# Ranking substitutions in a minibinder against a bacterial adenylate cyclase

The target was a bacterial protein annotated as an adenylate cyclase, the kind of enzyme that makes cyclic AMP from ATP. The binding site lay where a helix met a set of strands, and it presented nonpolar side chains alongside charged ones.

Target sequence, possibly a single domain: MGVEIERKFLVDLKKIDLNSLKSTAIKQYYLLNEETRSIRLRISNKDAYLTIKTNKTPIKRNEYEYTIPIQEALTLAADFKDKDHIEKTRYFYDHKDHLWEIDVFHSKNSGLVVAEIELLSEDESFEKPEWIKEEVTNDTRYLNANLVKHPFSEW

Starting minibinder, 73 residues: QNALLRFLQGFARGVPLAEARELHAEYVAEGRRNPAISTREQKRQFEALAAALGDFLLDVFRRWDEERERRRR

The predicted pose of the binder on its target:
């Protein structure tokens, strides 16, 4: 388990050519999506992961992530296909020694594009690419767990 | 074959709590005898996952059973 430090930004698509970037398709299914606990299935290319987050107290959380066989993940995902899930394409953009992940959302979240950068510390400096717009790091509507409950199409 | 998959499919399908308890127990038993779970860290991760799934999903199964009982009244 580890601490993830991420900052999120909106994207000016007129200033970046996504077609030139490496990408992966991501589908995420929430088997359980409650305020204090969640279970998520993520399928990306040939890989599948089950992520469990627990909050036994307000200030302490544990995260467990496990690789599961892809065929079993696809079988499980079929049982949840009519339930809340995220579909997005993740593009990878390298900018001055930082990797940005640009998520283009599909289905009920079509039109939403969010860029993320993972940092080693809250104080880590980085240079913003020209295509960066508003920072939305603290806007919980952009959390994937919340996008399944209140899709962008309903904002 | 894969007891974790069977337990999670039982959850997706909303099986009764009694069946869910059996599926979870099978998952725990299978993992404890699985030769691919051999290192101390692998065993620790397995036990943590199995406990979290039991704590979380069996509680949800219990709530589903109670809701079904309520609707029958």
């Amino acid at each position: 388990m580890g601490v993830e430090i991420e900052r999120k930004f909106l994207v000016d698509l007129k200033k970046i050519d996504l077609n030139s970037l490496k990408s992966t398709a991501i589908k995420q299914y929430y088997l359980l999506n409650e305020e204090t606990r969640s279970i998520r299935l993520r399928i990306s290319n040939k890989d599948a992961y089950l992520t469990i987050k627990t909050n036994k107290t307000p200030i302490k959380r544990n995260e467990y992530e496990y690789t599961i066989p892809i065929q079993e993940a696809l079988t499980l995902a079929a049982d949840f296909k009519d339930k809340d899930h995220i579909e997005k394409t993740r593009y990878f953009y390298d900018h001055k020694d930082h990797l940005w992940e640009i998520d283009v959302f599909h289905s009920k979240n079509s039109g939403l594009v969010v860029a993320e950068i993972e940092l080693l510390s809250e104080d880590e400096s980085f240079e913003k690419p020209e295509w960066i717009k508003e920072e939305v790091t603290n806007d919980t509507r952009y959390l994937n767990a919340n996008l399944v409950k209140h899709p962008f199409s309903e904002w | 074959q894969n007891a974790l998959l069977r337990f999670l499919q039982g959850f997706a399908r909303g099986v009764p709590l009694a069946e869910a308890r059996e599926l979870h127990a099978e998952y725990v038993a299978e993992g404890r005898r699985n030769p691919a779970i051999s290192t101390r860290e692998q065993k620790r991760q397995f036990e943590a996952l199995a406990a979290a799934l039991g704590d979380f999903l069996l509680d949800v199964f219990r709530r589903w059973d109670e809701e079904r009982e309520r609707r029958r009244r």

In the starting model, binder helix 1 lay against the target helix carrying E72, L76, D79 and F80, and reached strand residues L31 and L50. Binder helix 3 crossed the target strands at L32, R37, I39, I52, Y64 and Y66.

All structures and binding effects described here were computed, and only experiments could confirm them. Each variant was made from, and compared with, the best design so far, called the parent. Substitutions always refer to the binder.

## 1. L5->F/L8->M/F11->I/A12->E

Four substitutions altered helix 1. In the parent, L5 touched target E72 and L76, while L8 sat among target L31, L50 and L76. Binder F11 met target L31, and binder A12 met target F80.

The variant ranked far lower and was dropped. It could not be placed reliably on the target. Reshaping a nonpolar face while adding a charge probably spoiled the fit, but no single substitution could be blamed.

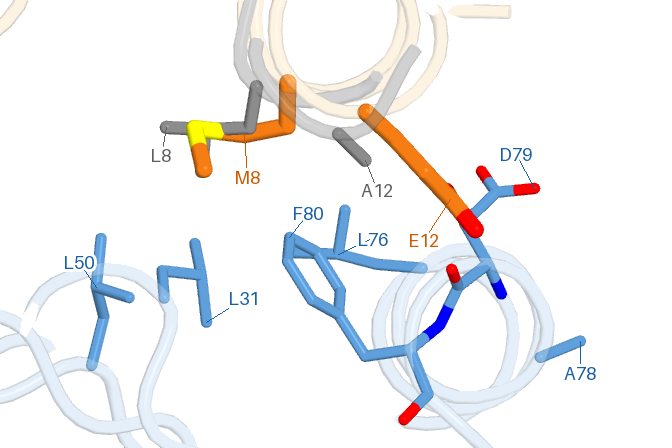
L8->M and A12->E are overlaid on the parent's pose near target L31, L50, L76, D79 and F80, with old side chains in gray, new ones in orange and target residues in blue. In every panel, a dashed line is a polar contact in that particular model; the description keeps to bonds found in a majority of the models.

## 2. F11->L

The helix 1 phenylalanine that rested on target L31 became leucine. The modelled interaction got weaker, so the parent was kept.

The variant's position on the target was uncertain. Leucine is nonpolar too, but it may have lacked the reach and broad surface that the ring offered target L31.

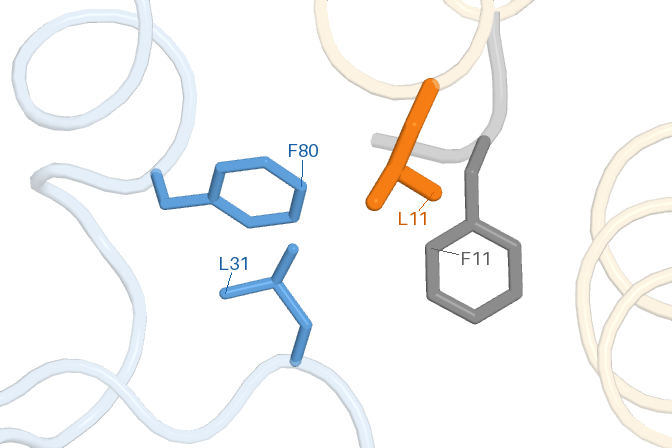
F11->L is shown beside target L31 and F80.

## 3. L57->Y

On helix 3, L57 touched target I39. Replacing it with tyrosine left the ranking about the same, and leucine stayed.

The tyrosine contacted target L32, R37, I39 and I52 and hydrogen-bonded to the target backbone at S38 and K53. Its binder neighbor F56, however, stopped packing against target R37, I52 and K53, while gaining a backbone hydrogen bond with R37. Gains and losses may have cancelled, which is a reason to inspect a substitution's neighbors as well.

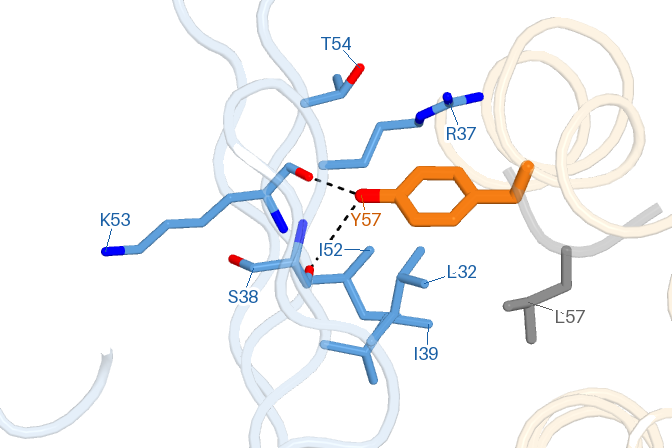
L57->Y is shown among target L32, R37, S38, I39, I52 and K53.

## 4. Q45->L

Leucine replaced Q45 of helix 3, which made a backbone hydrogen bond with target Y66. Predicted binding was essentially unchanged, and the substitution was not adopted.

The leucine found no lasting partner on the target. Contacts also lapsed between binder F56 and target K53, and between binder V60 and target L32. Neither these nor the hydrogen bond appeared to contribute much.

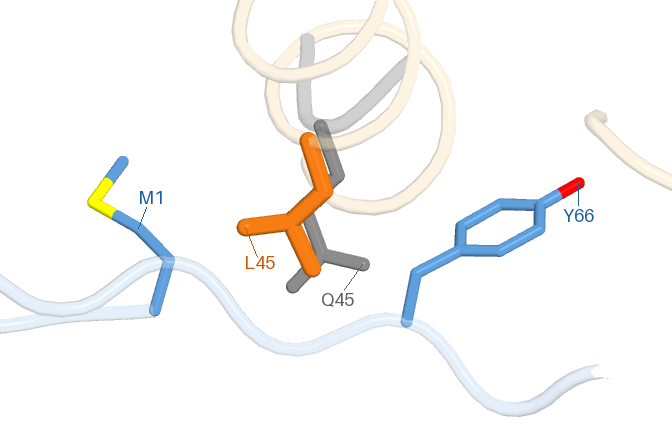
Q45->L is shown near target M1 and Y66.

## 5. L8->F

Binder L8, nestled among target L31, L50 and L76, was enlarged to phenylalanine. This variant was inferior by the score and was set aside.

No dependable binding arrangement emerged. A space bordered by several leucines can be selective about shape, and a rigid, flat ring probably fitted it less well than a branched side chain.

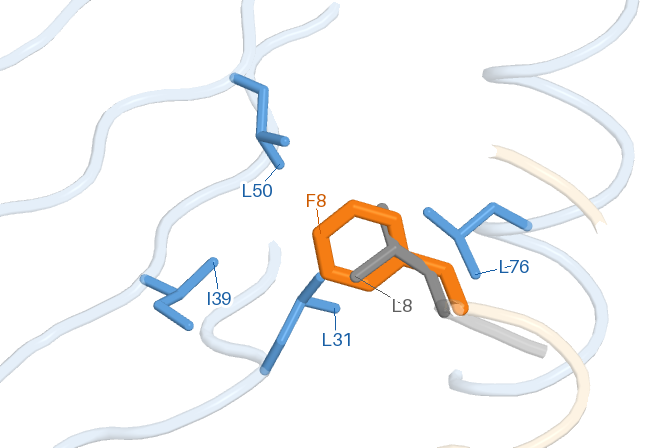
L8->F is shown with target L31, I39, L50 and L76.

## 6. L4->Y/A12->G/R13->F/Q45->M

On helix 1, L4 grazed target I68, A12 touched target F80, and R13 formed a salt bridge with target D79. On helix 3, Q45 had its backbone hydrogen bond with target Y66. Replacing all four was predicted to diminish binding greatly, and the parent remained.

The model did not settle on a complex. Glycine tends to destabilize helices, and phenylalanine cannot form a salt bridge. Either could have mattered, but the four effects could not be separated.

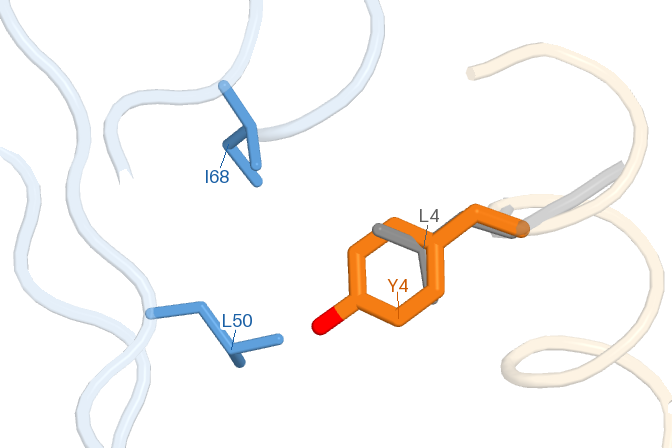
L4->Y is overlaid on the parent's pose near target L50 and I68.

## 7. D59->Y

Tyrosine took the place of D59, a helix 3 aspartate that formed a salt bridge with target R37. The variant ranked lower and was not kept.

Its contacts were too uncertain to read. The cost may have come from losing the charge pair, or from putting a bulky ring at a charged edge of the site.

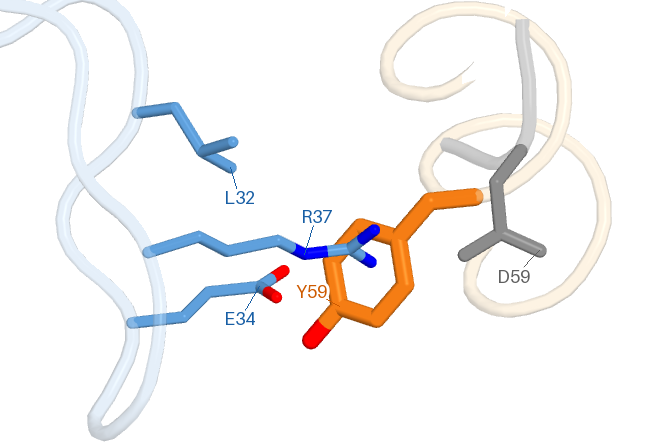
D59->Y is superimposed on the parent's pose beside target L32, E34 and R37.

## 8. L53->R

Binder L53, which lay against target I52 from helix 3, became arginine. The modelled interaction got much weaker, and leucine was retained.

There was no trustworthy placement for this variant. The likely problem was a long, charged side chain directed at a nonpolar strand surface, where it would give up water with little compensation.

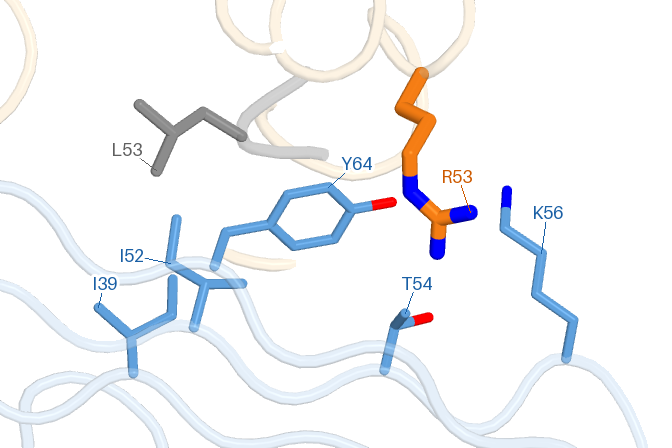
L53->R is overlaid on the parent's pose near target I39, I52, T54, K56 and Y64.

## 9. A12->L

The small A12 of helix 1, in contact with target F80, became leucine. This substitution was predicted to boost binding greatly, and the variant became the parent.

The leucine reached target L31, L76 and D79 as well as F80. Elsewhere, binder L53 shifted from target I52 to I39, binder N2 lost its hydrogen bond to target E72, and binder F56 left target K53. In this background, leucine probably filled nonpolar space that alanine had left open.

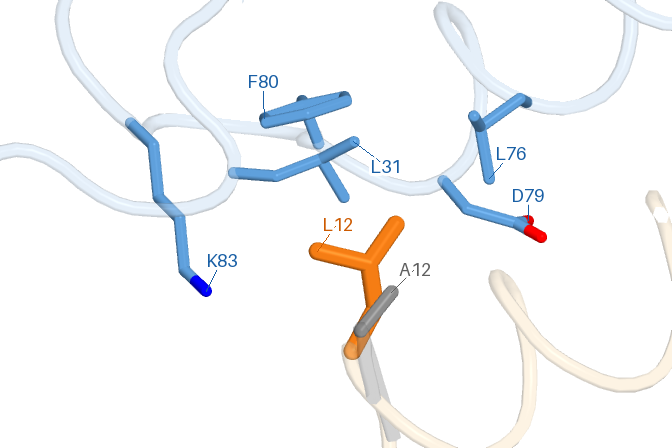
A12->L is shown with target L31, L76, D79 and F80.

## 10. L12->E

Glutamate replaced the newly installed L12, which touched target L31, L76, D79 and F80. The result was far inferior by the score, so L12 stayed.

The binder's location could not be established. Glutamate would put a negative charge against nonpolar side chains and close to the acidic target D79, so both burial and repulsion plausibly worked against it.

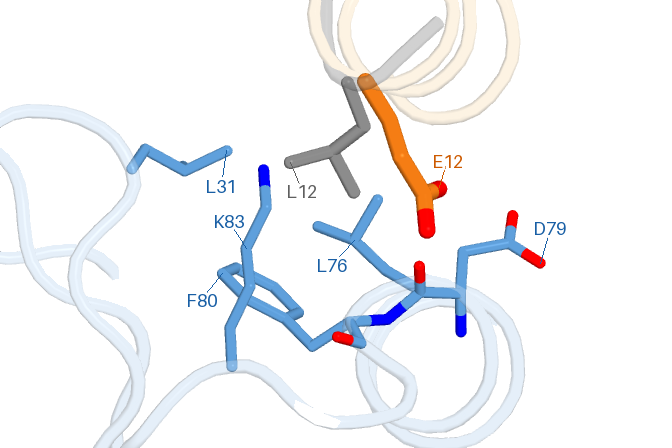
L12->E is superimposed on the parent's pose near target L31, L76, D79 and F80.

## 11. L8->V/R13->P/L49->I/L57->Q

These substitutions spanned helices 1 and 3. In the parent, L8 contacted target L31 and L76, and R13 only brushed target D79. Binder L49 met target Y66, and binder L57 met target I39. The variant ranked lower and was discarded.

The binder shifted on the target. Its V8 now touched target L50, P13 grazed target K83, I49 met target Y64, and Q57 had no consistent partner. Binder L4 and F11 gained contacts, but binder L5 and L12 both lost target L76. A shorter side chain at position 8, a helix-disrupting proline and a polar residue at position 57 were all plausible contributors.

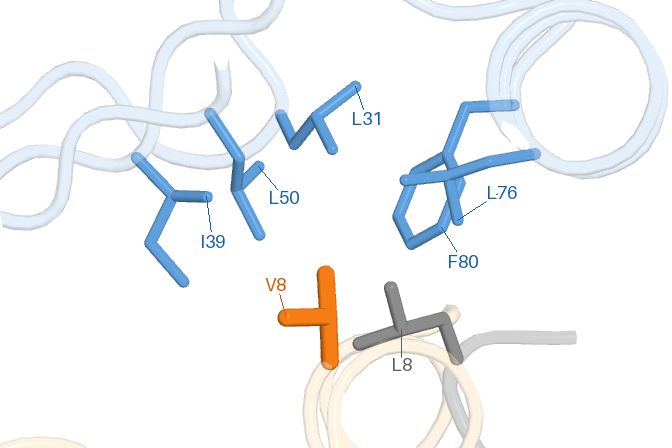
L8->V is shown with target L31, I39, L50, L76 and F80.

## 12. L5->K/F11->V/Q45->V/L49->W

Before these substitutions, binder L5 lay against target E72, T75 and L76, and binder F11 against target L31. Binder Q45 and L49 both touched target Y66. The modelled interaction became far weaker, leaving the parent in place.

No reliable complex was obtained. The variant put a charge at one nonpolar contact, shrank another and greatly enlarged a third. Variant 2 made the loss of F11 a suspect, though the other changes could also have contributed.

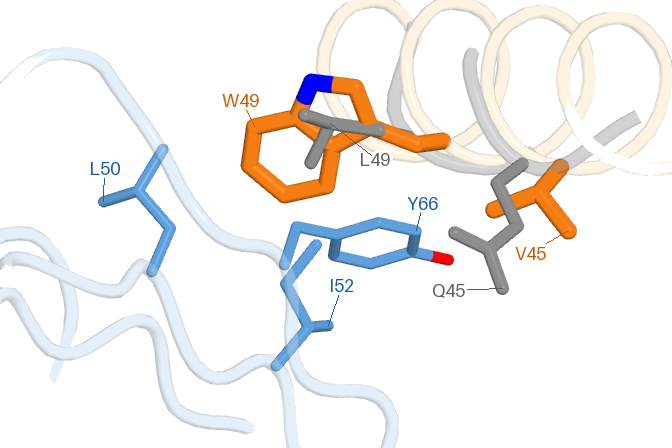
L49->W and Q45->V are overlaid on the parent's pose near target L50, I52 and Y66.

## 13. L5->H

Here only L5 changed, with histidine replacing the leucine that touched target E72, T75 and L76. This was predicted to diminish binding sharply and was not carried forward.

The variant's contacts could not be assigned. A polar ring was probably a poor substitute for leucine against target L76, suggesting that this end of helix 1 depended on nonpolar packing.

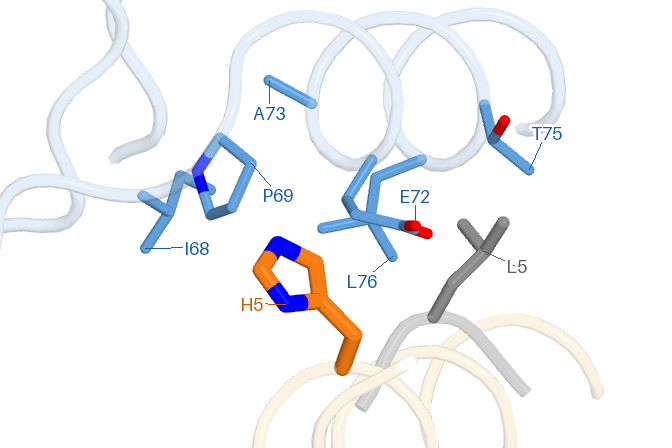
L5->H is shown beside target I68, E72, T75 and L76.

## 14. F56->I

On helix 3, F56 spread across target L32, R37, I39, I52 and T54. With isoleucine in its place, the variant was superior by the score and became the parent.

The isoleucine touched only target R37 and I39, so the contacts did not explain the gain. One possibility was that a smaller side chain let helix 3 sit more comfortably on the strands.

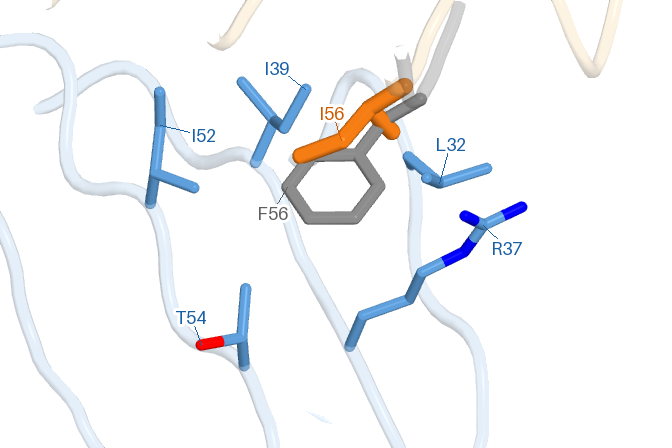
F56->I is shown among target L32, R37, I39, I52 and T54.

## 15. E26->L/Y27->F/L49->F/A52->V

E26 and Y27, on binder helix 2, had no persistent contact with the target. On helix 3, L49 touched target Y66, and A52 just reached target I52. With all four replaced, the modelled interaction got stronger, and the whole set passed into the parent.

Binder F49 now lay against target L50, I52, Y64, E65 and Y66, and binder V52 against target I52 and Y64. Binder F27, L4 and F46 gathered around target Y66, while binder L26 stayed out of the interface. Binder L12 lost target L31, and the salt bridge from binder D59 to target R37 disappeared, so that pair was apparently dispensable here.

Fuller packing around the two target tyrosines was the likely benefit, although no substitution could be credited alone.

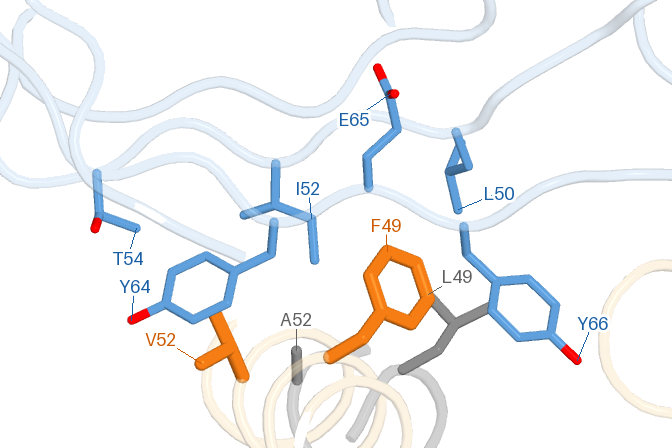
L49->F and A52->V are shown with target L50, I52, Y64, E65 and Y66.

## 16. L12->A

Binder L12, now touching target D79 and F80, was returned to alanine. The variant ranked about level with the parent, which kept its leucine.

The alanine still met target F80, while binder F11 lost contact with target L31. The contrast with variant 9 suggested that a residue's value depended on its background. Leucine had already lost its contacts with target L31 and L76, and the remodelled helix 3 may have carried more of the interaction.

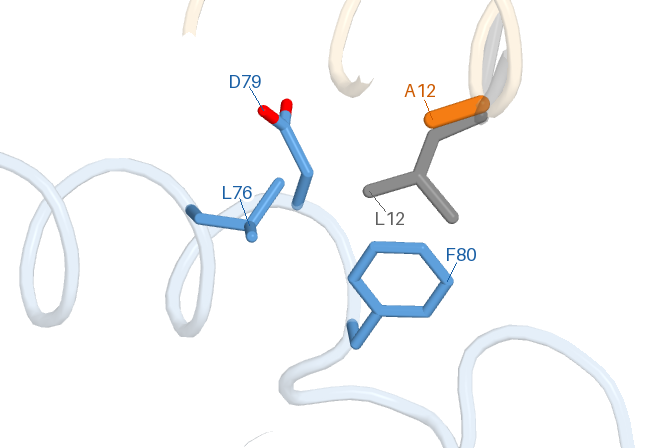
L12->A is shown near target L76, D79 and F80.

## 17. L8->Y

Tyrosine replaced binder L8 in its space among target L31, L50 and L76. The substitution was predicted to diminish binding, and the parent stood.

The tyrosine touched the same target residues, and binder D59 and R63 gained salt bridges to target R37 and E34, respectively. However, binder L5 lost target E72, binder I56 lost target I39, and binder R13 lost its salt bridge to target D79. As with phenylalanine, the ring probably fitted poorly, here disturbing the contacts around it.

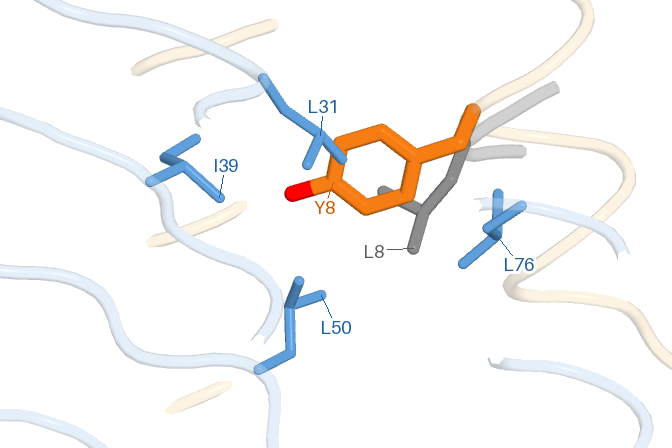
L8->Y is shown with target L31, I39, L50 and L76.

## The best design and what the target favored

The best design was variant 15, which carried A12->L/E26->L/Y27->F/L49->F/A52->V/F56->I. It ranked far higher than the start, and its interface was predicted with confidence.

Final sequence: QNALLRFLQGFLRGVPLAEARELHALFVAEGRRNPAISTREQKRQFEAFAAVLGDILLDVFRRWDEERERRRR

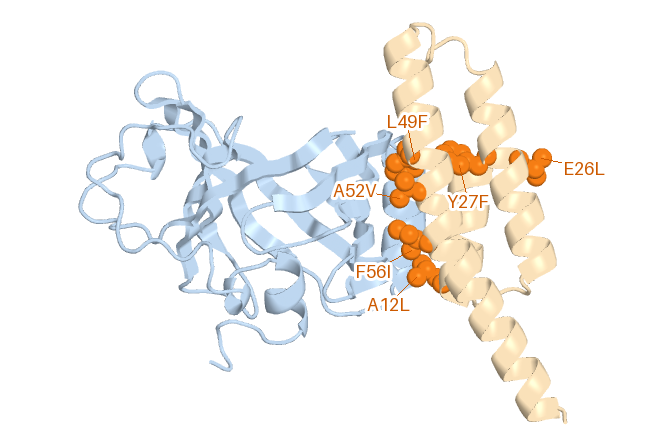
The final complex is shown with the target in pale blue, the binder in pale orange and the side chains that differ from the start as orange spheres.

On binder helix 1, the predictions favored a nonpolar face matched to target L31, L50, L76 and F80, with leucine at positions 5 and 8 and phenylalanine at 11. At position 12, leucine was much preferred in the starting background, although alanine did about as well in the final one.

On binder helix 3, they favored leucine at 53 against target I52, and isoleucine over phenylalanine at 56 against target R37 and I39. Binder F49 and V52, with F27 from helix 2, covered the patch around target Y64 and Y66 and were favored as a group that also included L26. Binder position 45 tolerated leucine, and 57 tolerated tyrosine, without clear gain.

The predictions argued against aromatic rings at binder position 8, histidine at 5, leucine at 11 and tyrosine at 59, and strongly against glutamate at 12 or arginine at 53. Overall, they favored nonpolar side chains sized to their spaces, with charges kept to the edge of the interface.